User: I have two sequences to work from.
Target, a Rieske domain-containing protein from Chitinophagaceae: MERRKFIVQTATPFLVFCAACSKSGNSTNSSSVDFTIDITNTITTPGSSITRDGVIVVRVNAQNTNSSFIAFQVECTHAANPIVWNQSAQQFNCNLHGSVFSITGAVINGPANRPLKAFNLSLTGNNLRVTG
Starting binder, a minibinder of 83 residues: SREEMREDMRKQIEIAKNVLKNLGPSPNPERMERMLRELERMAEEETEESEDEIMRRFSRKMNEFIRAMMRDHEETQRLLQQQ

Structure prediction before any mutation:
């Protein structure tokens, strides 16, 4: 049975389109990613993550320091599907392709053969700024 | 480009240093330091290898470093529980 894939068509795209947050004076001269998240109400437990602007940001431990978070491109380097963090294995997995990446973004297992692009993190108080 | 590749390597090394710091004191800090220096050397070396070859070799060394850190951490945790 082929779900009428088209019936649901567009709900997801414009639902996720939080255009308001990305439209405000955005990208005037920005070369790439620059956003800030509040770690008191987002990614509050080890292993939790959030994806924004093509970046997956992961909390890897319960502390609140610069080294408690990692940020990488969310798209697998083999194909454009999103990666997922596995806290117990301390690795990223590509759900559809079997690629595995380490906590540093290095390739552990193919078919991907390039590391994940890392983004810079700066924690000030409870504001985690992601740039890259 | 070759410089973008080096920047990616440097960022990976910075993350690896953070992981090491998060695990606490190493039972073999000289080994950890040597492995980090080797990664840093690989990120800056001039070679005629293709970017793919360089990244593959670097990833293998990085994964060796991560495995060594995790094994040292597990050993430390086991020793602490023997008290």
Where on the target does this binder sit?

Reply: Mostly on loops. One stretch of the target runs from S102 to I108, another from N113 to A118, and N61 sits in a loop of its own. Around them lie N66 and S67 in a helix, and I70, F72 and N120 in strands. The binder meets this surface with its first and third helices. On helix 1, K11 reaches the backbone of the target's A118, Q12 and I15 lie against T104, I15 also touches F72, V19 meets I103, and N18 and N22 meet S67. On helix 3, M55 rests on P115, M62 covers T104 and A106, N63 hydrogen-bonds to the backbone of V107, and I66 lies against T104. The structures are computed, and each change in binding discussed here is likewise a prediction, not a measurement.

User: Start with K11 on helix 1. Tell me whether K11Q leaves the binder binding the target better or worse than the best design so far, which for now is the starting one.

Reply: Worse, and by a wide margin, in the prediction. K11 hydrogen-bonds to the backbone of the target's A118 and lies against that residue. With Q11, the model no longer places the binder confidently, so there are no new contacts to trust. Glutamine is shorter than lysine and carries no charge, so it may not replace lysine's reach to this edge of the site. K11 stays.

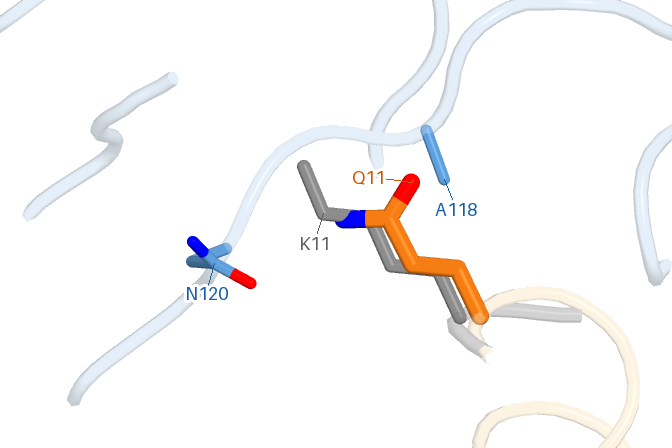
Close-up of K11Q, with the old side chain in gray, the new one in orange and the target's A118 and N120 in blue. Only one of the repeated predictions is pictured each time, with dashes for its possible hydrogen bonds; a bond that most other predictions lack is treated as absent in the text.

User: I15 is further along the same helix. Is I15L harmful or helpful?

Reply: Harmful, apparently, and the predicted loss is large. I15 touches F72 and T104 on the target, a small apolar patch beside a threonine. L15 has the same number of carbons and is just as greasy, yet the binder loses its confident placement. The difference is where the side chain branches, so shape may matter here, but the contacts don't settle it. I15 is kept.

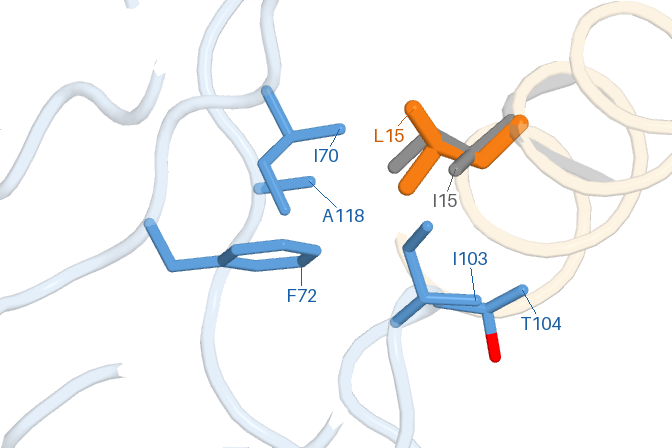
Close-up of I15L, the variant laid onto the earlier design's pose, with the target's I70, F72, I103, T104 and A118.

User: Near the start of helix 1 there is an aspartate, D8. How does the D8Q mutant compare with the best design so far in its affinity for the target?

Reply: It is predicted to outperform it. D8 makes no steady contact with the target. Q8 lies against K117 and A118 and hydrogen-bonds to the backbone of A118. Glutamine is longer than aspartate and uncharged, and the extra length probably lets it reach a loop that D8 leaves alone. Q8 is carried forward, so the best design so far is now the start plus D8Q.

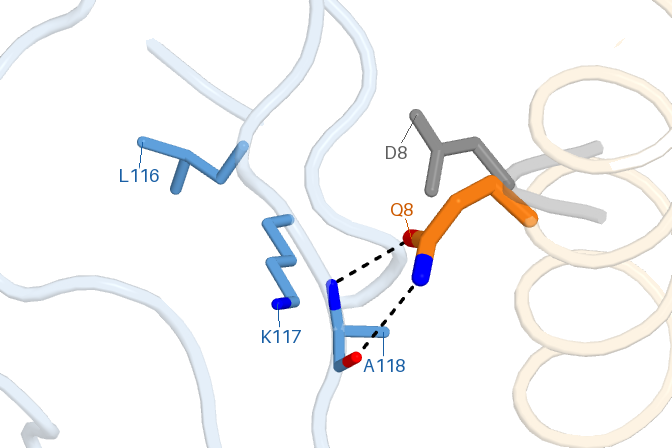
Close-up of D8Q, with the target's L116, K117 and A118.

User: Now the far end of helix 1, at N22. Tell me whether N22S leaves the binder binding better or worse than the best design so far.

Reply: Worse, according to the prediction. N22 hydrogen-bonds to S67 on the target, both to its backbone and to the residue's side chain. S22 keeps no steady contact with the target at all. Serine is polar too, but shorter, so the likely problem is reach. N22 stays in place.

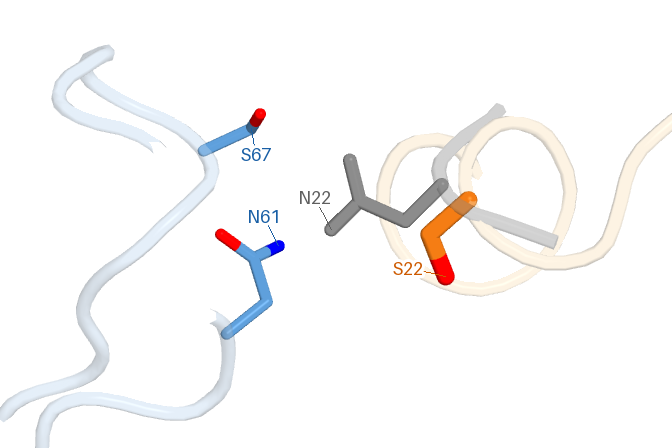
Close-up of N22S, with the target's N61 and S67.

User: Its neighbor is K21. Is K21R harmful or helpful?

Reply: Neither, apparently; predicted binding is about equal. K21 only grazes S67 on the target, and R21 has no steady contact there. The edit keeps the positive charge and gives up very little, which fits a position at the margin of the interface. With no gain to justify a change, K21 is retained.

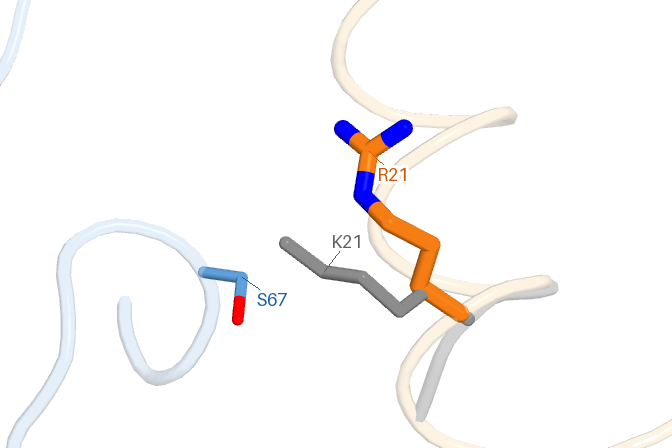
Close-up of K21R, with the target's S67.

User: Q12 sits in the middle of the binding face of helix 1. How does the Q12S mutant compare with the best design so far in its affinity for the target?

Reply: It is predicted to fall short. Q12 lies against the target's T104. S12 gives up that packing and makes a hydrogen bond to the backbone of T104 instead. On paper that looks like a fair trade, but serine is a much smaller side chain, and the new bond apparently doesn't make up for the lost cover. Q12 remains.

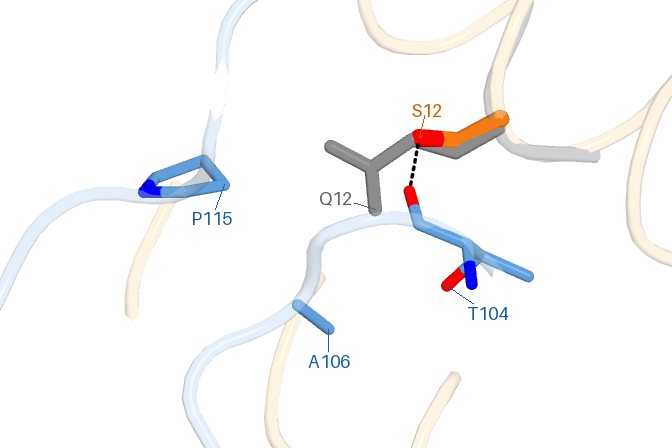
Close-up of Q12S, with the target's T104, A106 and P115.

User: Back to I15, this time with a smaller side chain that also branches close to the backbone. Tell me whether I15V leaves the binder binding better or worse than the best design so far.

Reply: Worse, in the prediction, though without the collapse seen for I15L. V15 still lies against T104 but no longer touches F72. Valine is one carbon shorter than isoleucine, and that missing carbon is a plausible reason for losing the phenylalanine. I15 stays.

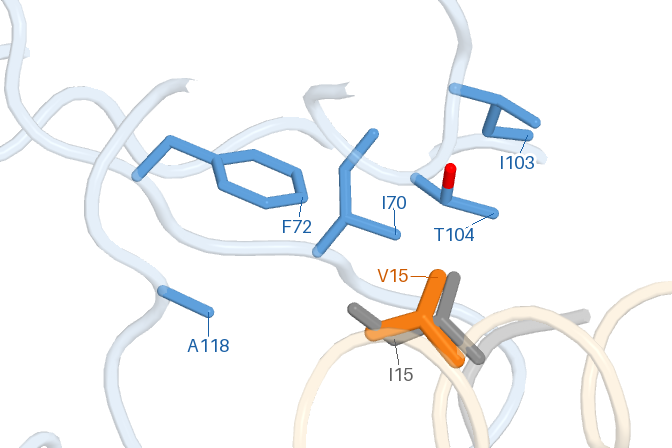
Close-up of I15V, with the target's I70, F72, I103, T104 and A118.

User: If a smaller residue doesn't suit position 12, what about a large aromatic one? Is Q12F harmful or helpful?

Reply: Harmful, apparently, with a large predicted loss. Q12 rests against T104; with F12, the model finds no placement it can trust. Phenylalanine is bulky and rigid, and it may be too big for the space between helix 1 and the target's loops. That is an inference, since there is no reliable pose to check it against. Q12 is kept.

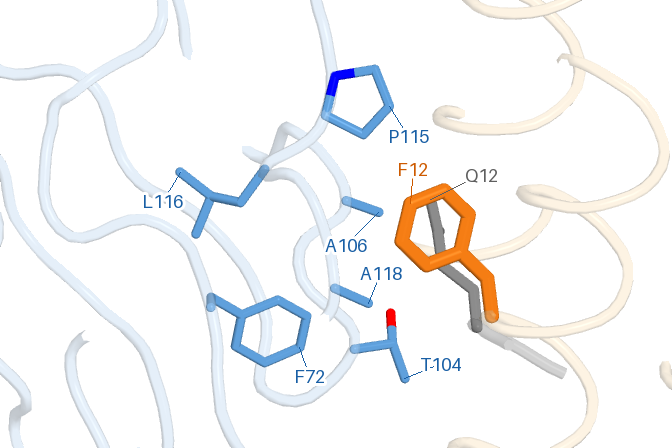
Close-up of Q12F, with the target's F72, T104, A106, P115, L116 and A118.

User: Q8 now lies against K117 and A118. How does the Q8I mutant compare with the best design so far in its affinity for the target?

Reply: It is predicted to match it closely. I8 gives up the contacts with K117 and A118, along with the hydrogen bond to the backbone of A118, and rests on P115 instead. Q12 also gains contact with A106. An apolar side chain beside a proline is a reasonable pairing, and it seems to offset what the glutamine was doing. A tie doesn't displace the current design, so Q8 stays.

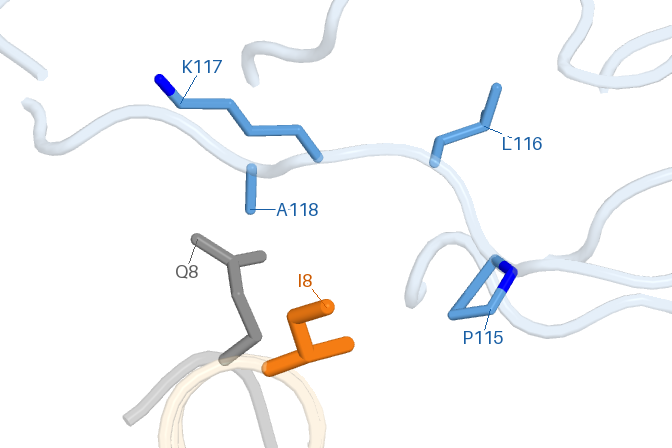
Close-up of Q8I, with the target's P115, L116, K117 and A118.

User: Over to helix 3, where I66 lies against T104. Tell me whether I66A leaves the binder binding better or worse than the best design so far.

Reply: Worse, by a large predicted margin. Cutting isoleucine back to alanine removes most of the side chain that covers the target's T104, and the binder's placement is no longer confident. The likely reason is that A66 is simply too short to fill the space. I66 is retained.

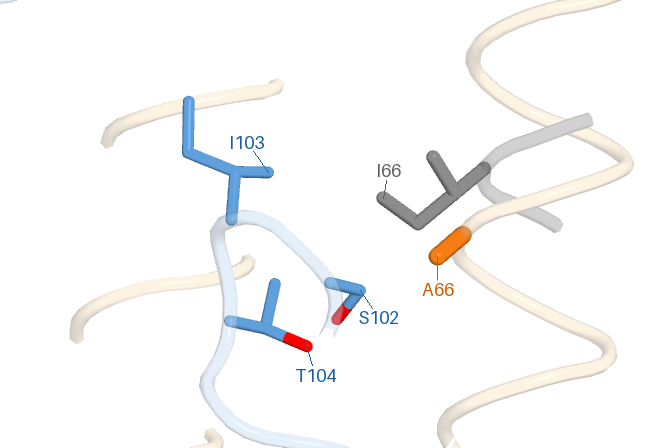
Close-up of I66A, with the target's S102, I103 and T104.

User: S59 is also on helix 3, facing the target's A106 and V107 but only just touching them. Is S59Q harmful or helpful?

Reply: Helpful, apparently, in the predicted binding. Q59 lies against A106, V107 and P115 and hydrogen-bonds to the backbone of V107. M62, one turn along, loses its contact with A106, so part of that surface changes hands. Glutamine is longer than serine and still polar, which probably lets it cover the loop and bond to it as well. Q59 is carried forward alongside Q8.

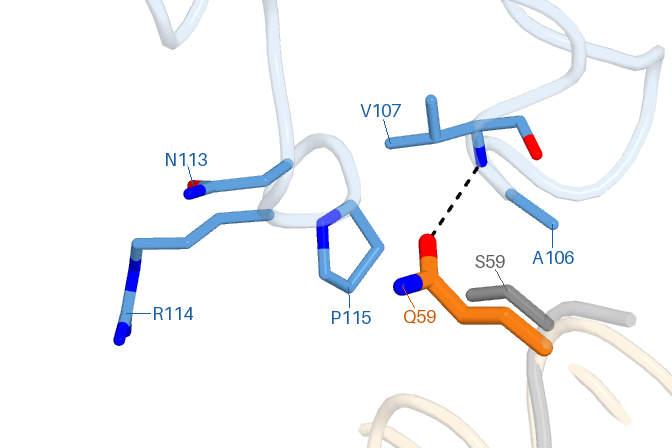
Close-up of S59Q, with the target's A106, V107, N113, R114 and P115.

User: I66A cut that side chain short. What about one that is long but charged? How does the I66E mutant compare with the best design so far in its affinity for the target?

Reply: It is predicted to match it closely. E66 still lies against T104 and adds hydrogen bonds to S102 and T104 of the target. Q12 gains a hydrogen bond to the backbone of T104, while Q8 loses its packing on A118. Glutamate has the length that alanine lacks, and its polar end has hydroxyl-bearing residues to meet, which may balance the loss of a greasy side chain. I66 stays, since nothing is gained overall.

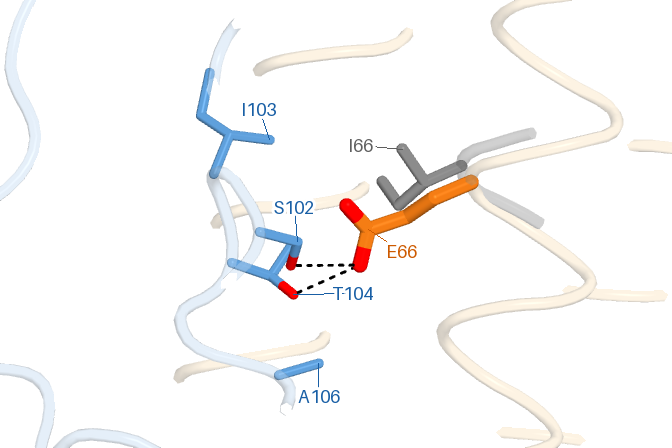
Close-up of I66E, with the target's S102, I103, T104 and A106.

User: Tell me whether I15P leaves the binder binding better or worse than the best design so far.

Reply: Far worse, in the prediction. I15 holds F72 and T104 from within helix 1, and with P15 the binder has no confident placement. Proline disrupts helices when it falls inside one, so the damage probably goes beyond the lost side chain to the helix that carries its neighbors. I15 stays.

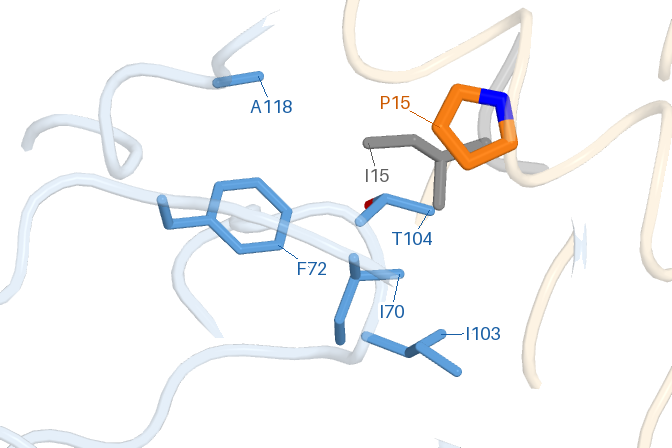
Close-up of I15P, the variant laid onto the earlier design's pose, with the target's I70, F72, I103, T104 and A118.

User: N63 on helix 3 hydrogen-bonds to the backbone of V107. Is N63F harmful or helpful?

Reply: Harmful, apparently, and the predicted drop is large. F63 loses that hydrogen bond and lies against the target's I108 instead. Phenylalanine can't make the polar contact asparagine makes, and the new apolar contact doesn't seem to pay for it. N63 is kept.

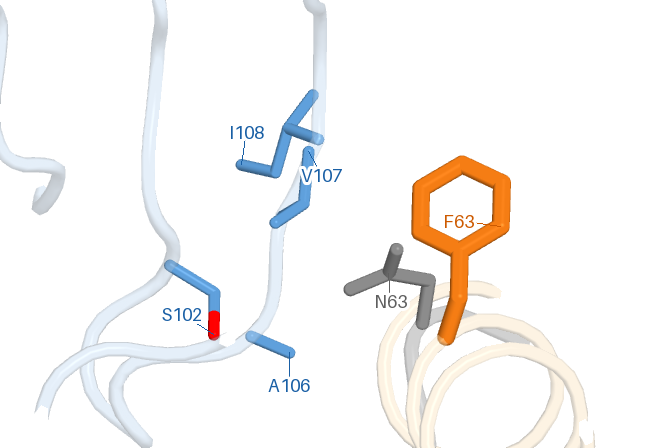
Close-up of N63F, with the target's S102, A106, V107 and I108.

User: Position 8 tolerates isoleucine. How does the Q8R mutant compare with the best design so far in its affinity for the target?

Reply: It is predicted to fall short. R8 only brushes K117, and both the packing on A118 and the hydrogen bond to its backbone are gone. K11 picks up a hydrogen bond to N120 of the target, but that isn't enough to compensate. Arginine and K117 are both positively charged, so they probably repel each other. Q8 remains.

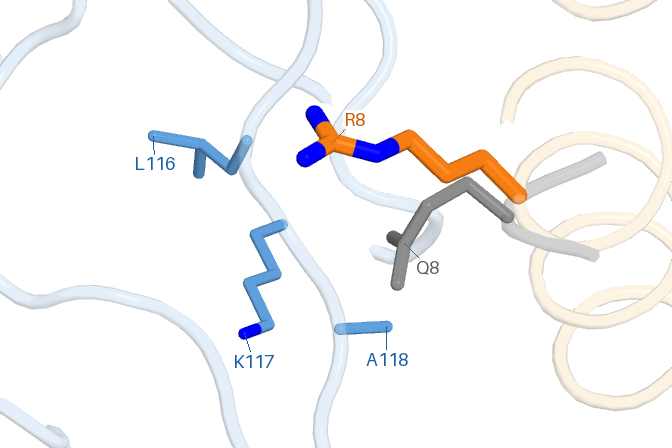
Close-up of Q8R, with the target's L116, K117 and A118.

User: Q12 again, with nearly the same shape but a negative charge. Tell me whether Q12E leaves the binder binding better or worse than the best design so far.

Reply: Worse, with a large predicted loss and no confident placement. Glutamate is almost the same size as glutamine, so the charge is the likeliest culprit: position 12 faces T104, A106 and P115 on the target, none of which offers a positive partner. Q12 stays.

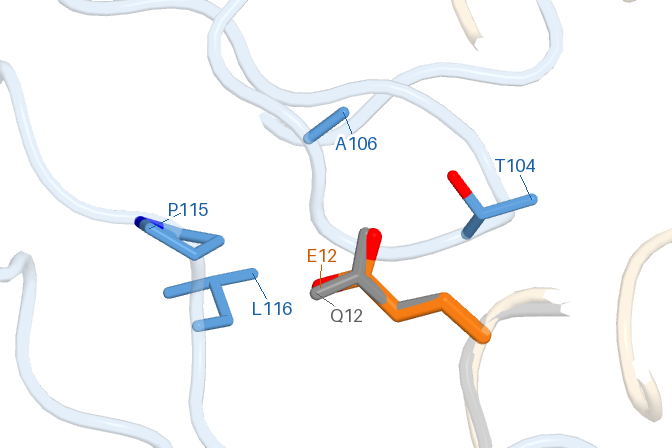
Close-up of Q12E, the variant laid onto the earlier design's pose, with the target's T104, A106, P115 and L116.

User: K11 lies against A118 in the current design. Is K11R harmful or helpful?

Reply: Neither, apparently; the predicted binding is about equal. R11 lies against A118 and N120 and hydrogen-bonds to N120 and to the backbone of A118. That is a fuller set of contacts than K11 has here, yet it brings no predicted gain, and the contacts don't explain why. What the two residues share is length and positive charge, which K11Q gave up. K11 is kept.

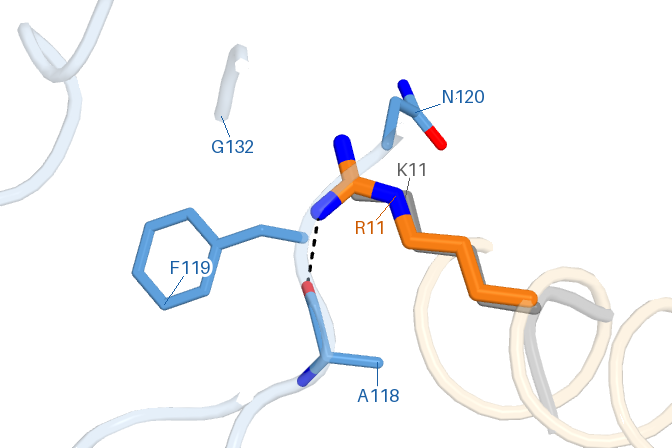
Close-up of K11R, with the target's A118, F119, N120 and G132.

User: Serine, phenylalanine and glutamate have all been tried at position 12. How does the Q12M mutant compare with the best design so far in its affinity for the target?

Reply: It is predicted to outperform it. M12 leaves T104 and settles against A106 and P115. Around it, Q8 gains a hydrogen bond to the backbone of L116 while losing its packing on A118, and Q59 gains one to the backbone of N113. Methionine is about as long as glutamine but apolar, which probably suits an alanine and a proline better. M12 is carried forward with Q8 and Q59.

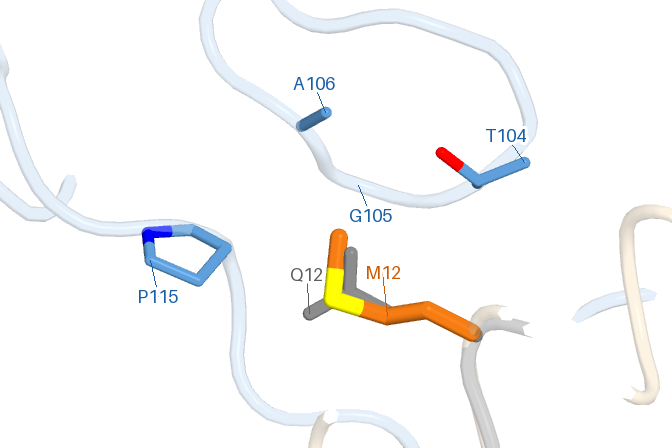
Close-up of Q12M, with the target's T104, G105, A106 and P115.

User: Would another apolar residue do the same job there? Tell me whether M12I leaves the binder binding better or worse than the best design so far.

Reply: Worse, in the prediction. I12 loses A106 and P115 and only skims T104 and A118. Q8 packs on A118 again but drops its hydrogen bond to the backbone of L116, and K11 gains contact with N120. Isoleucine is as greasy as methionine but shorter, so it may not reach the same surface. M12 stays.

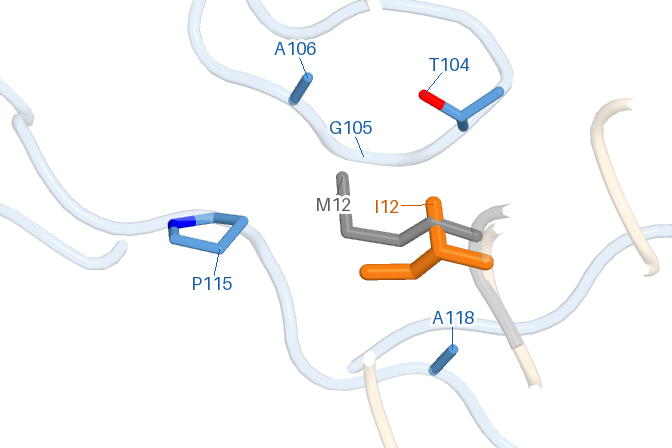
Close-up of M12I, with the target's T104, G105, A106, P115 and A118.

User: Which design is the overall best, then?

Reply: The one carrying D8Q, S59Q and Q12M together, predicted to bind far better than the start.
Final binder: SREEMREQMRKMIEIAKNVLKNLGPSPNPERMERMLRELERMAEEETEESEDEIMRRFQRKMNEFIRAMMRDHEETQRLLQQQ
Its modelled interface is confident. Q8 hydrogen-bonds to the backbone of L116 and A118, M12 covers A106 and P115, and Q59 lies against A106, V107 and P115 while bonding to the backbone of V107 and N113. D52 on helix 3 also forms a salt bridge with the target's R114, which the starting interface lacks; no edit was made at D52, so its share of the gain is unknown.

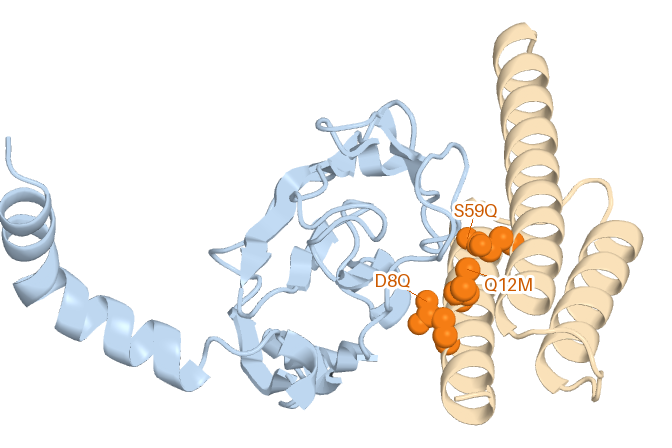
The whole final complex, with the target in pale blue, the binder in pale orange and the side chains that differ from the start as orange spheres.

User: What does this target want from a binder?

Reply: The predictions favor a binder that covers the loops apolar side to apolar side and uses longer polar side chains to bond with their backbone. At position 12, facing A106 and P115, they favor a long, flexible, apolar side chain: methionine beats glutamine, while serine and isoleucine fall short, and phenylalanine and glutamate do far worse. At position 59, glutamine does better than serine, reaching the backbone of the 106–115 region. At position 8, glutamine or isoleucine serves about equally well, by different contacts, but arginine beside K117 is best avoided.

Other positions are best left largely as they are. Position 15 favors isoleucine against F72 and T104; valine is weaker, and leucine and proline are much worse. Position 11 favors a long, positively charged residue near A118, lysine or arginine. N22 and N63 appear to earn their places through hydrogen bonds to S67 and to the backbone of V107, and the replacements tried lose them. Position 66 needs length over T104, which isoleucine and glutamate both supply and alanine doesn't. Position 21 matters little, at least between lysine and arginine.

The broader caution is that more contacts don't guarantee a better prediction, as K11R shows, and a new hydrogen bond may not repay lost packing, as Q12S shows. Whether any of these designs really binds is still unknown.